The site on this target, a GST C-terminal domain-containing protein from leotiomyceta, mixes exposed hydrophobic side chains with charged ones and with loops whose backbone is open to hydrogen bonding. A binder has to cover the greasy patches without stranding the polar groups between them. All structures and effects on binding here are a model's computed estimates, and none has been measured.

Target sequence: MEPSLELFVLSWGVYPRRVLIYLAEKGLLASPIIKITQVTVSPRGELTAAGKPTGTVPVLRLPDGTFIKQSVAILQYFEDICEHPVQPWQVELAKSAKKSMLGDTAEEKARIRDMLSLADEITCQFGFACHKGTALFEQIETTHPLTAKLTLEYCLKNLKLLEQYYKEDSRFNGNGDQVSIADCVLYSTLHFAKELYNLDLLADEGLSSLRAFYEWFGKRDSVQVAADHFPAELQKLASQWLALE

Starting design, a 92-residue minibinder: DFDFVDNFDEDDLEEMIKELLKYVEKKDMNDLLKDRLEDALKKLDSGDLPKIKKVLKRIQIIMKFIFNNYEFIKKLKKKFKKKIGDDDDDDD

Computed backbone of the complex, before any changes:
């Protein structure tokens, strides 16, 4: 059976890893319906693969040749086709899929979408701070360490809002094991920050529920990576936060 | 790693900067990267060699791993290690 979907990824990238963690948790990572294609980086810095459109990762190619280019939309597309399959290949995919990761009622979906929006915003703020504040980008972009610091302060404010959604979460005490798409998005950012940029986004004492989440999620098979997941020379530059002057 | 650059004199640094510039222009790479190399070349005359060495090490890492110019950087590294009498290479 030829795959119906093709997902283009850079497997250690923070945005494509959202989808890879999701597919593992959803029970779809090994599905023959989904071809996962690793991109290469061209000498000019372009993310390339045969049949991939110009631009970033992740990108999902649909059977009609159109693309979904935003990770959050890709996650919700998978939830939609698993909940309401209409094409034969969607029916087969849904048979392999685990429970909804977006929730079943309007209220559950709204709560998960609140959390998803906060997690996505946190990722964007953290990523901008990386571009302005680390040695990794110093030679290819204009950097400004104060901007990075101030952006991380806003990132902390959003982390404190997200903390409230994770308070009293029974999963961390063994009472439930259901994962949401917001969990996948959040974990990808927290792990990327800690392991590539040597930045503990959860260092503030007011984030104890998020620390419990990170520890709990970090034990799951879906998030285990090889020791060489990030190139060591990139980690060396990414972890060097530029000094305030 | 690119620590071998620490052993360069000014003439070696000038030659390496020019090789990097030629390649960056040939491949039409990032404009700021080009500007950084041109600035390093100008600053050789004013003499902060340790700072220039640091910039060149970082540029080579970025060119190799972000822009995927592995073969060029590997050949460049071997050329300059051979020239300074250190032909052993441990960057695998």

The site comprises three target segments: Val41 to Gly45, Ala135 to Thr142, and Pro231 to Leu237. The binder meets them mainly with its third and fourth helices and nearby loops. Each round substitutes binder residues in the reference, the best design so far.

## Round 1: positions 62, 68 and 69

The substitutions are Ile62→Leu + Asn68→Asp + Asn69→Lys. Ile62, in helix 4, rests against target Gln139 and Leu237. In the following loop, Asn68 hydrogen-bonds to the target's Val41 backbone and Asn69 touches its Pro43.

The modelled complex seems far more loosely bound. The binder has no reliable placement, so contacts cannot explain the loss.

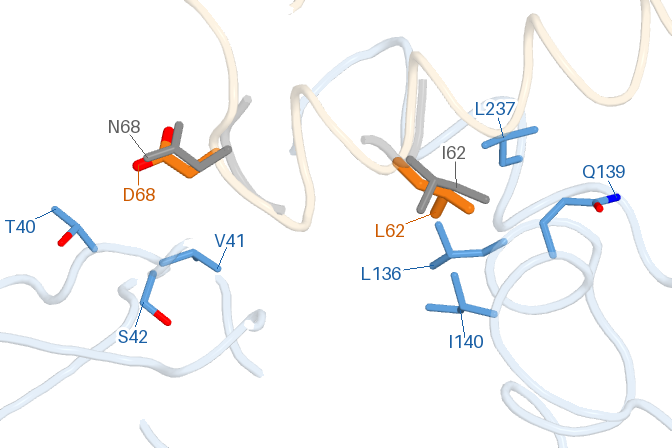
Ile62→Leu and Asn68→Asp near target Val41, Gln139 and Leu237, with old side chains gray, new ones orange and target residues blue. Throughout, dashed lines are the polar contacts of just the one model drawn; the discussion ignores those that don't recur across predictions.

## Round 2: positions 36, 65 and 68

This round makes Arg36→Asn + Phe65→Tyr + Asn68→Gly. Arg36, in helix 3, bonds to the target's Glu138 backbone and touches Gln139. Phe65, in helix 4, lies against target Glu233 and Leu234, while Asn68 holds Val41.

This binder is predicted to engage the target more tightly and becomes the reference. Asn36 hydrogen-bonds to both backbone and side chain of Gln139. Tyr65 keeps the ring contacts, reaches target Pro231 and hydrogen-bonds to Glu233, while Gly68 only grazes the target. The new polar pairings plausibly help, though no substitution is isolated.

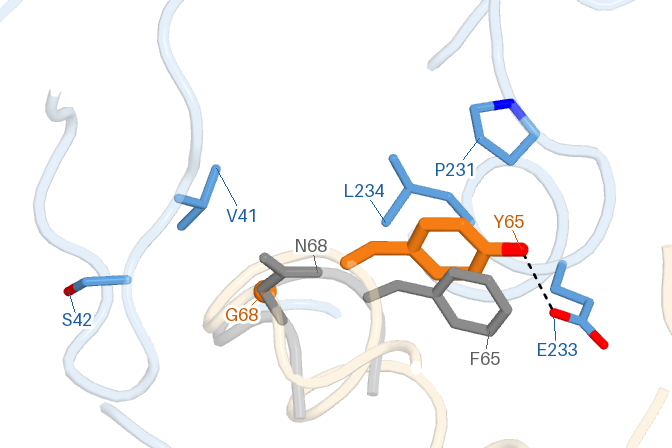
Phe65→Tyr and Asn68→Gly with target Val41, Ser42, Pro231, Glu233 and Leu234.

## Round 3: positions 1, 2 and 59

Next come Asp1→Arg + Phe2→Tyr + Ile59→His. At the binder's N-terminus, Asp1 bonds through its backbone to target Glu233, which Phe2 also touches. Ile59, in helix 4, contacts target Gln139.

In the prediction, binding appears much weaker. The model cannot settle on a docked arrangement, leaving the cause unknown.

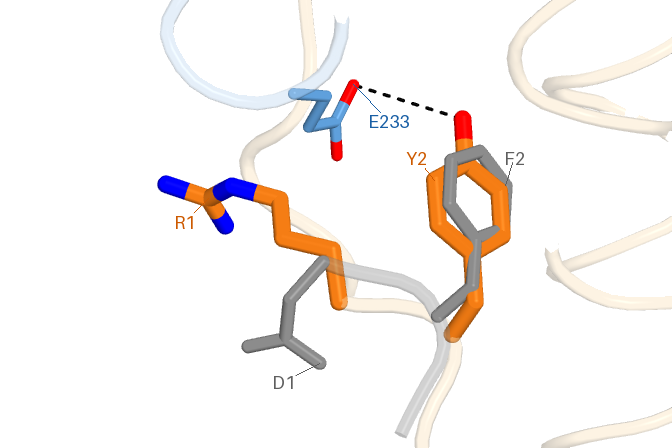
Phe2→Tyr and Asp1→Arg beside target Glu233.

## Round 4: positions 32, 64 and 68

The substitutions are Leu32→Lys + Lys64→Leu + Gly68→Pro. Leu32, in helix 3, covers target Gln139, Ile140 and Glu141. Lys64, in helix 4, forms a salt bridge with target Glu233, and Gly68 skims Val41 and Ser42.

The variant is computed to bind less strongly than the reference. Pro68 fits closer to Val41 and Ser42, but Lys32 drops Gln139 and Leu64 makes no lasting contact. The lost salt bridge or the stiffer loop may be responsible.

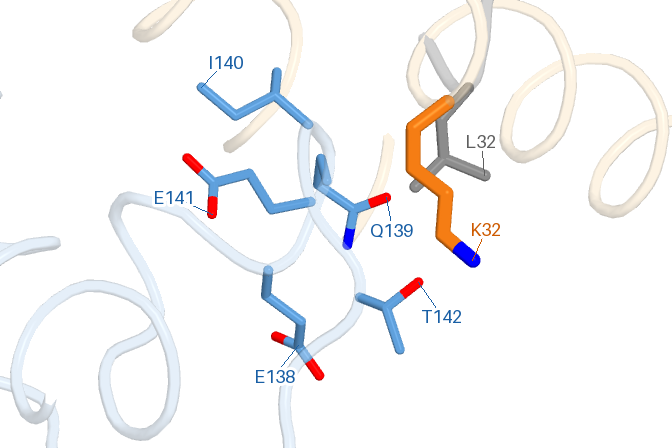
Leu32→Lys beside target Gln139, Ile140 and Glu141.

## Round 5: position 58

Arg58→Gln is made alone. This helix 4 arginine forms a salt bridge with target Glu138, touches Leu237 and hydrogen-bonds to Gln240.

The substitution strengthens predicted binding and is carried forward. Gln58 gives up the salt bridge and Gln240, but hydrogen-bonds to Glu138 and Gln139 while still touching Leu237. A shorter amide, able to both donate and accept, probably fits between these neighbours better than a long cation.

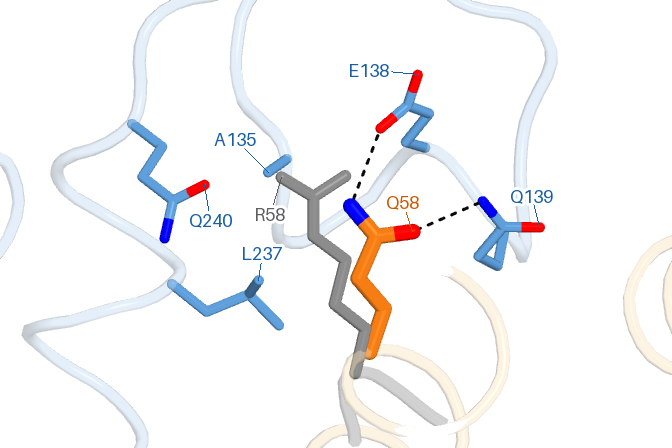
Arg58→Gln among target Glu138, Gln139, Leu237 and Gln240.

## Round 6: positions 8, 27 and 61

This round makes Phe8→Leu + Lys27→Leu + Ile61→Val. Phe8, in a loop, has no stable target contact. Lys27, in helix 2, touches target Pro43, and Ile61, in helix 4, touches Leu237.

The combination probably improves binding, according to the model, and becomes the reference. Leu27 makes a backbone hydrogen bond to target Arg44, Val61 keeps Leu237, and Leu8 stays off the interface. Removing a positive charge near Arg44 may help, but the contacts do not settle the credit.

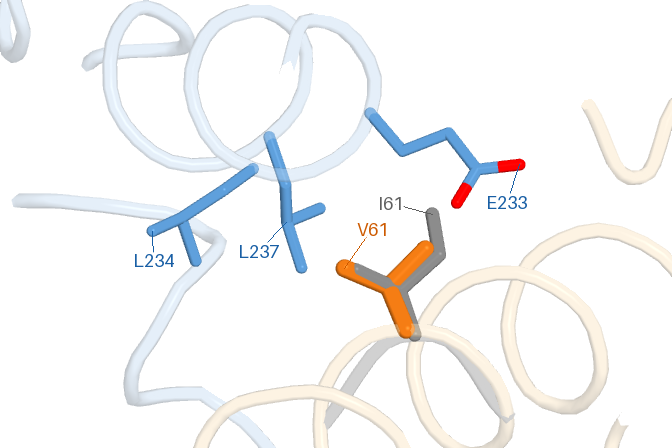
Ile61→Val near target Glu233, Leu234 and Leu237.

## Round 7: positions 27, 58 and 69

The substitutions are Leu27→Tyr + Gln58→Leu + Asn69→Met. Leu27 bonds to target Arg44, Gln58 to Glu138 and Gln139, and Asn69 now to the Pro43 backbone.

The predicted complex seems far less tightly bound. Tyr27 keeps its backbone bond and adds Pro43, but Leu58 retains only Leu237, and Met69 touches Pro43 without bonding. Stripping both amides of their hydrogen bonds is a likely cost.

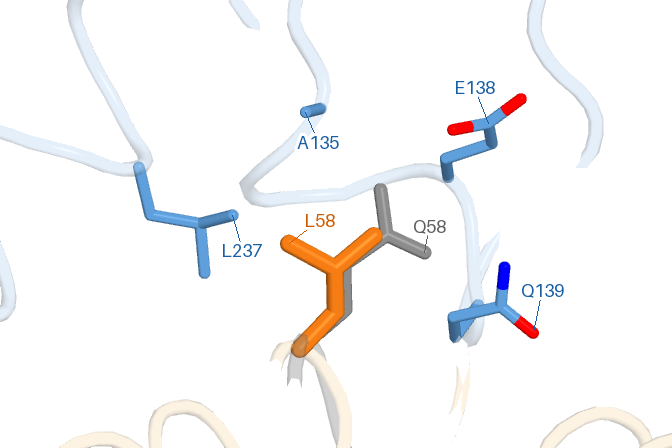
Gln58→Leu near target Glu138, Gln139 and Leu237.

## Round 8: position 29

Met29→Lys changes a loop residue that only brushes target Pro43.

This binder is expected to hold the target less tightly than the reference does. Lys29 lies along Arg44 and bonds to its backbone, yet binder Phe67 loses Arg44, Ile66 loses Leu136, and Leu33 loses its backbone bond with Gln139. The new contact may pull the binder out of position, and it also brings like charges together.

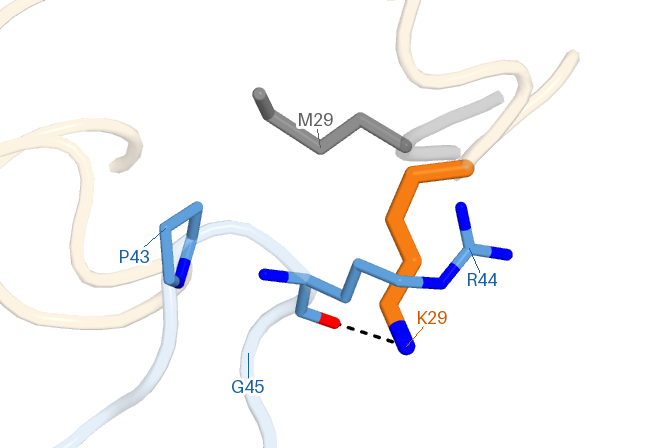
Met29→Lys beside target Pro43, Arg44 and Gly45.

## Round 9: positions 29, 58 and 65

Next come Met29→Leu + Gln58→Val + Tyr65→Met. Met29 grazes target Pro43, Gln58 bonds to Glu138 and Gln139, and Tyr65 spans Pro231 and Leu234 while bonding to Glu233.

Modelled binding appears weaker. Leu29 remains marginal, Val58 touches Gln139 and Leu237 without hydrogen bonds, and Met65 loses Glu233. Nonpolar contact alone seems a poor replacement for these polar pairings.

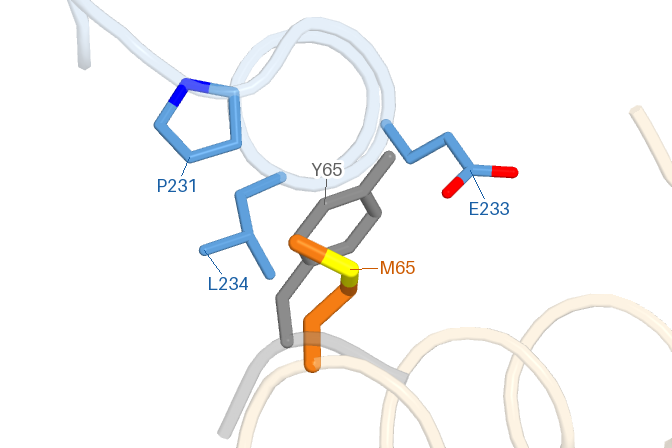
Tyr65→Met with target Pro231, Glu233 and Leu234.

## Round 10: positions 36, 58 and 67

The substitutions are Asn36→Arg + Gln58→Arg + Phe67→Tyr. Both amides bond to target Gln139, and Gln58 also to Glu138. Phe67, at the end of helix 4, sits against target Arg44, Gly45 and Ile140.

The variant is predicted to engage less strongly than the reference. Both arginines regain their starting contacts, and Tyr67 keeps the same neighbours. Round 5 suggests that Arg58 explains at least part of the loss, leaving the tyrosine's effect uncertain.

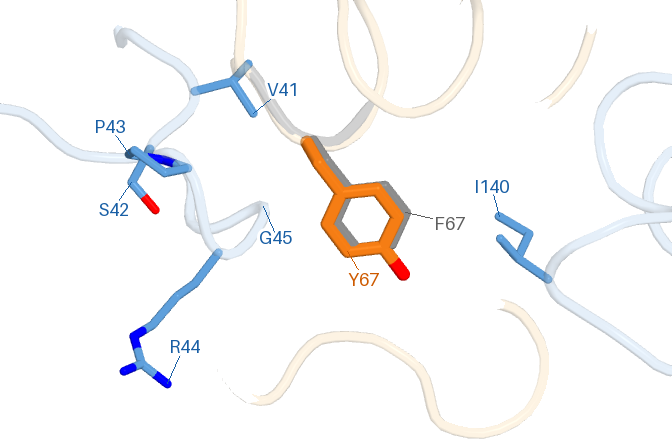
Phe67→Tyr with target Arg44, Gly45 and Ile140.

## Round 11: positions 62, 67 and 68

This round makes Ile62→Met + Phe67→Met + Gly68→Phe. Ile62 now contacts target Gln139 and Ile140, Phe67 links Arg44 and Gly45 to Ile140, and Gly68 skims Val41 to Pro43.

Together they greatly weaken computed binding. Phe68 reaches target Leu10, Val41, Gly45 and Leu47, but Met67 makes only glancing contact and Met62 loses Gln139. Hydrogen bonds from binder Leu27, Leu33 and Asn69 vanish, suggesting that moving the ring one position unseats the interface.

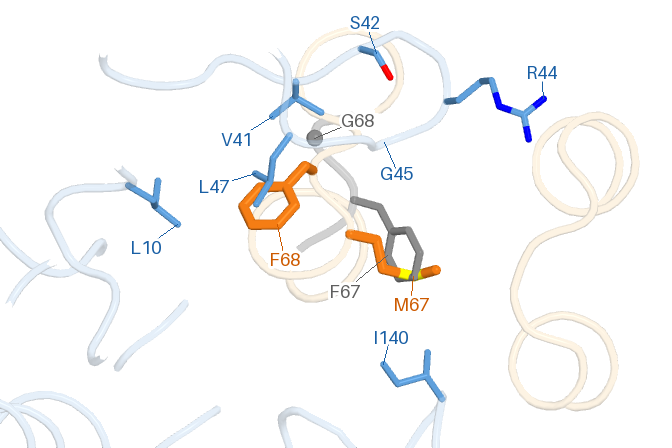
Phe67→Met and Gly68→Phe near target Leu10, Val41, Gly45, Leu47 and Ile140.

## Round 12: positions 28, 63 and 66

The substitutions are Asp28→Asn + Met63→Ile + Ile66→Met. Asp28, in a loop, bonds through its backbone to target Arg44. In helix 4, Met63 has no regular target partner and Ile66 touches Leu136.

These probably make little difference to predicted binding, and the reference stays. Met66 extends to target Phe137 and Ile140, while Asn28 loses its bond, Ile63 remains unengaged and binder Phe67 loses Ile140. Gains and losses may cancel.

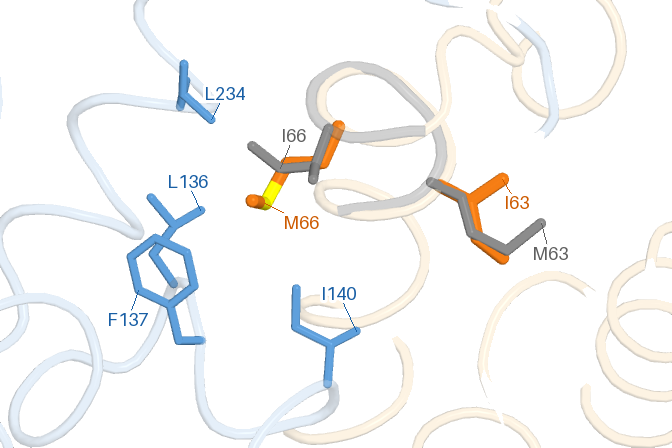
Ile66→Met and Met63→Ile with target Leu136, Phe137, Ile140 and Leu234.

## Round 13: positions 1, 32 and 69

Next come Asp1→Ser + Leu32→Lys + Asn69→Ser. Asp1 bonds to target Glu233, Leu32 covers Gln139 to Glu141, and Asn69 bonds to the Pro43 backbone.

The modelled complex seems about as tightly bound, so the reference is unchanged. Ser1 keeps the backbone bond, Lys32 keeps Ile140 and Glu141, and Ser69 just brushes Pro43. Lysine's long aliphatic stem may stand in for leucine, which points to the other substitutions for the loss in round 4.

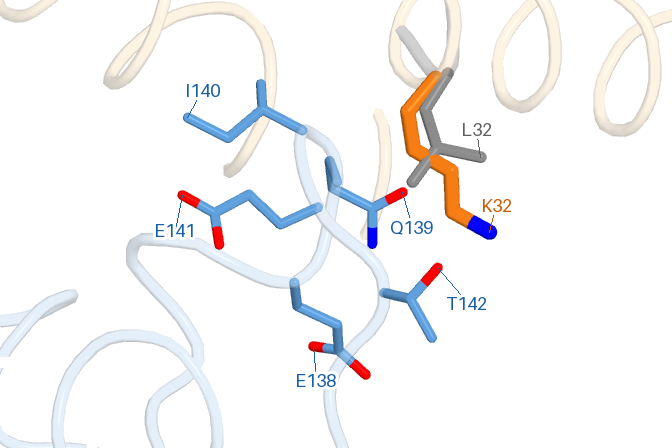
Leu32→Lys with target Glu138 to Thr142.

## Round 14: positions 1, 36 and 67

The substitutions are Asp1→Arg + Asn36→Thr + Phe67→Glu. Asp1 bonds to target Glu233, Asn36 to Gln139, and Phe67 lies against Arg44, Gly45 and Ile140.

This binder is predicted to engage far less tightly, with no dependable binding position. A charge against Ile140 could be costly, but Arg1 also accompanied the loss in round 3, so the cause stays open.

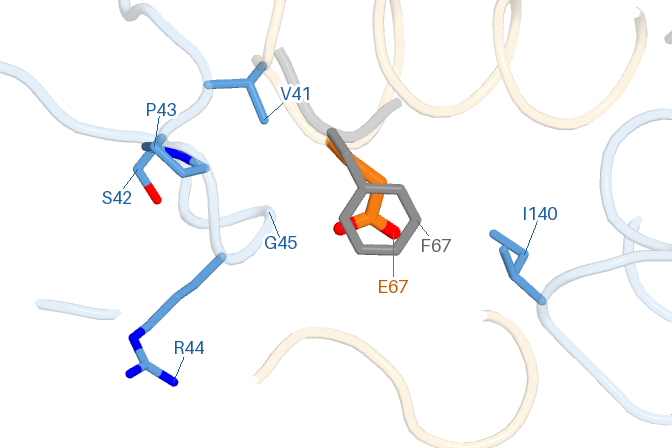
Phe67→Glu near target Arg44, Gly45 and Ile140.

## Round 15: position 67

Phe67→Arg alone replaces the ring lying between target Arg44, Gly45 and Ile140.

Predicted binding appears far weaker. Arg67 bonds to the Arg44 backbone and touches Gly45 but leaves Ile140. Binder Asn30 and Leu33 lose their bonds to the Ile140 and Gln139 backbone, and Ile66 loses Leu136. The ring presumably braces two target segments in a way that a flexible side chain cannot.

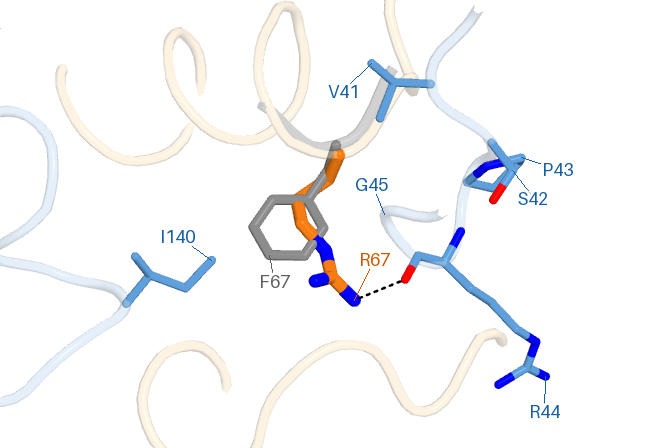
Phe67→Arg near target Arg44, Gly45 and Ile140.

## What this target wants

The best design is the round 6 reference, predicted to bind far better than the start and with a confidently modelled interface. It carries Phe8→Leu + Lys27→Leu + Arg36→Asn + Arg58→Gln + Ile61→Val + Phe65→Tyr + Asn68→Gly.

Final sequence: DFDFVDNLDEDDLEEMIKELLKYVEKLDMNDLLKDNLEDALKKLDSGDLPKIKKVLKQIQVIMKYIFGNYEFIKKLKKKFKKKIGDDDDDDD

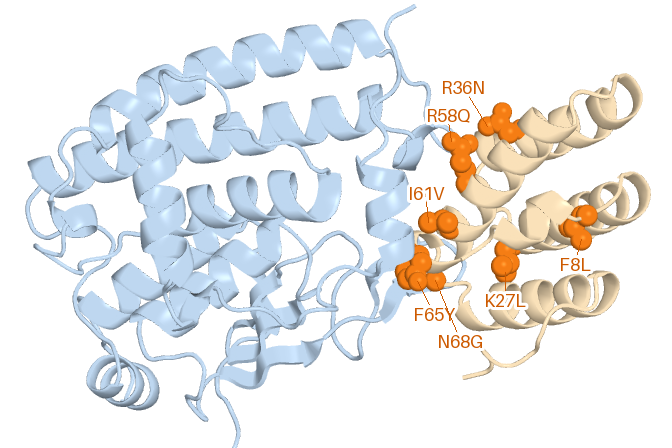
The final complex, with the target pale blue, the binder pale orange and side chains that differ from the start as orange spheres.

The predictions favor a binder built around target Gln139 and Ile140, with hydrophobic residues at binder positions 33, 59, 62 and 66 and hydrogen-bonding amides at 30, 36 and 58. Single substitutions give the firmest evidence: glutamine over arginine at 58, and phenylalanine over arginine at 67, where the ring joins Ile140 to the Arg44 loop.

Less certainly, they favor Tyr65 and Lys64 facing target Glu233, a small aliphatic residue at 61 against Leu237, and glycine at 68. Position 32 appears to tolerate lysine and 66 methionine.

They argue against lysine at 29 and loss of the ring at 67. Nonpolar residues at 58, proline or phenylalanine at 68, and arginine at 1 are also suspect, though tried only in combination. A new contact seems worth little here if it displaces the backbone hydrogen bonds around Gln139 and Ile140.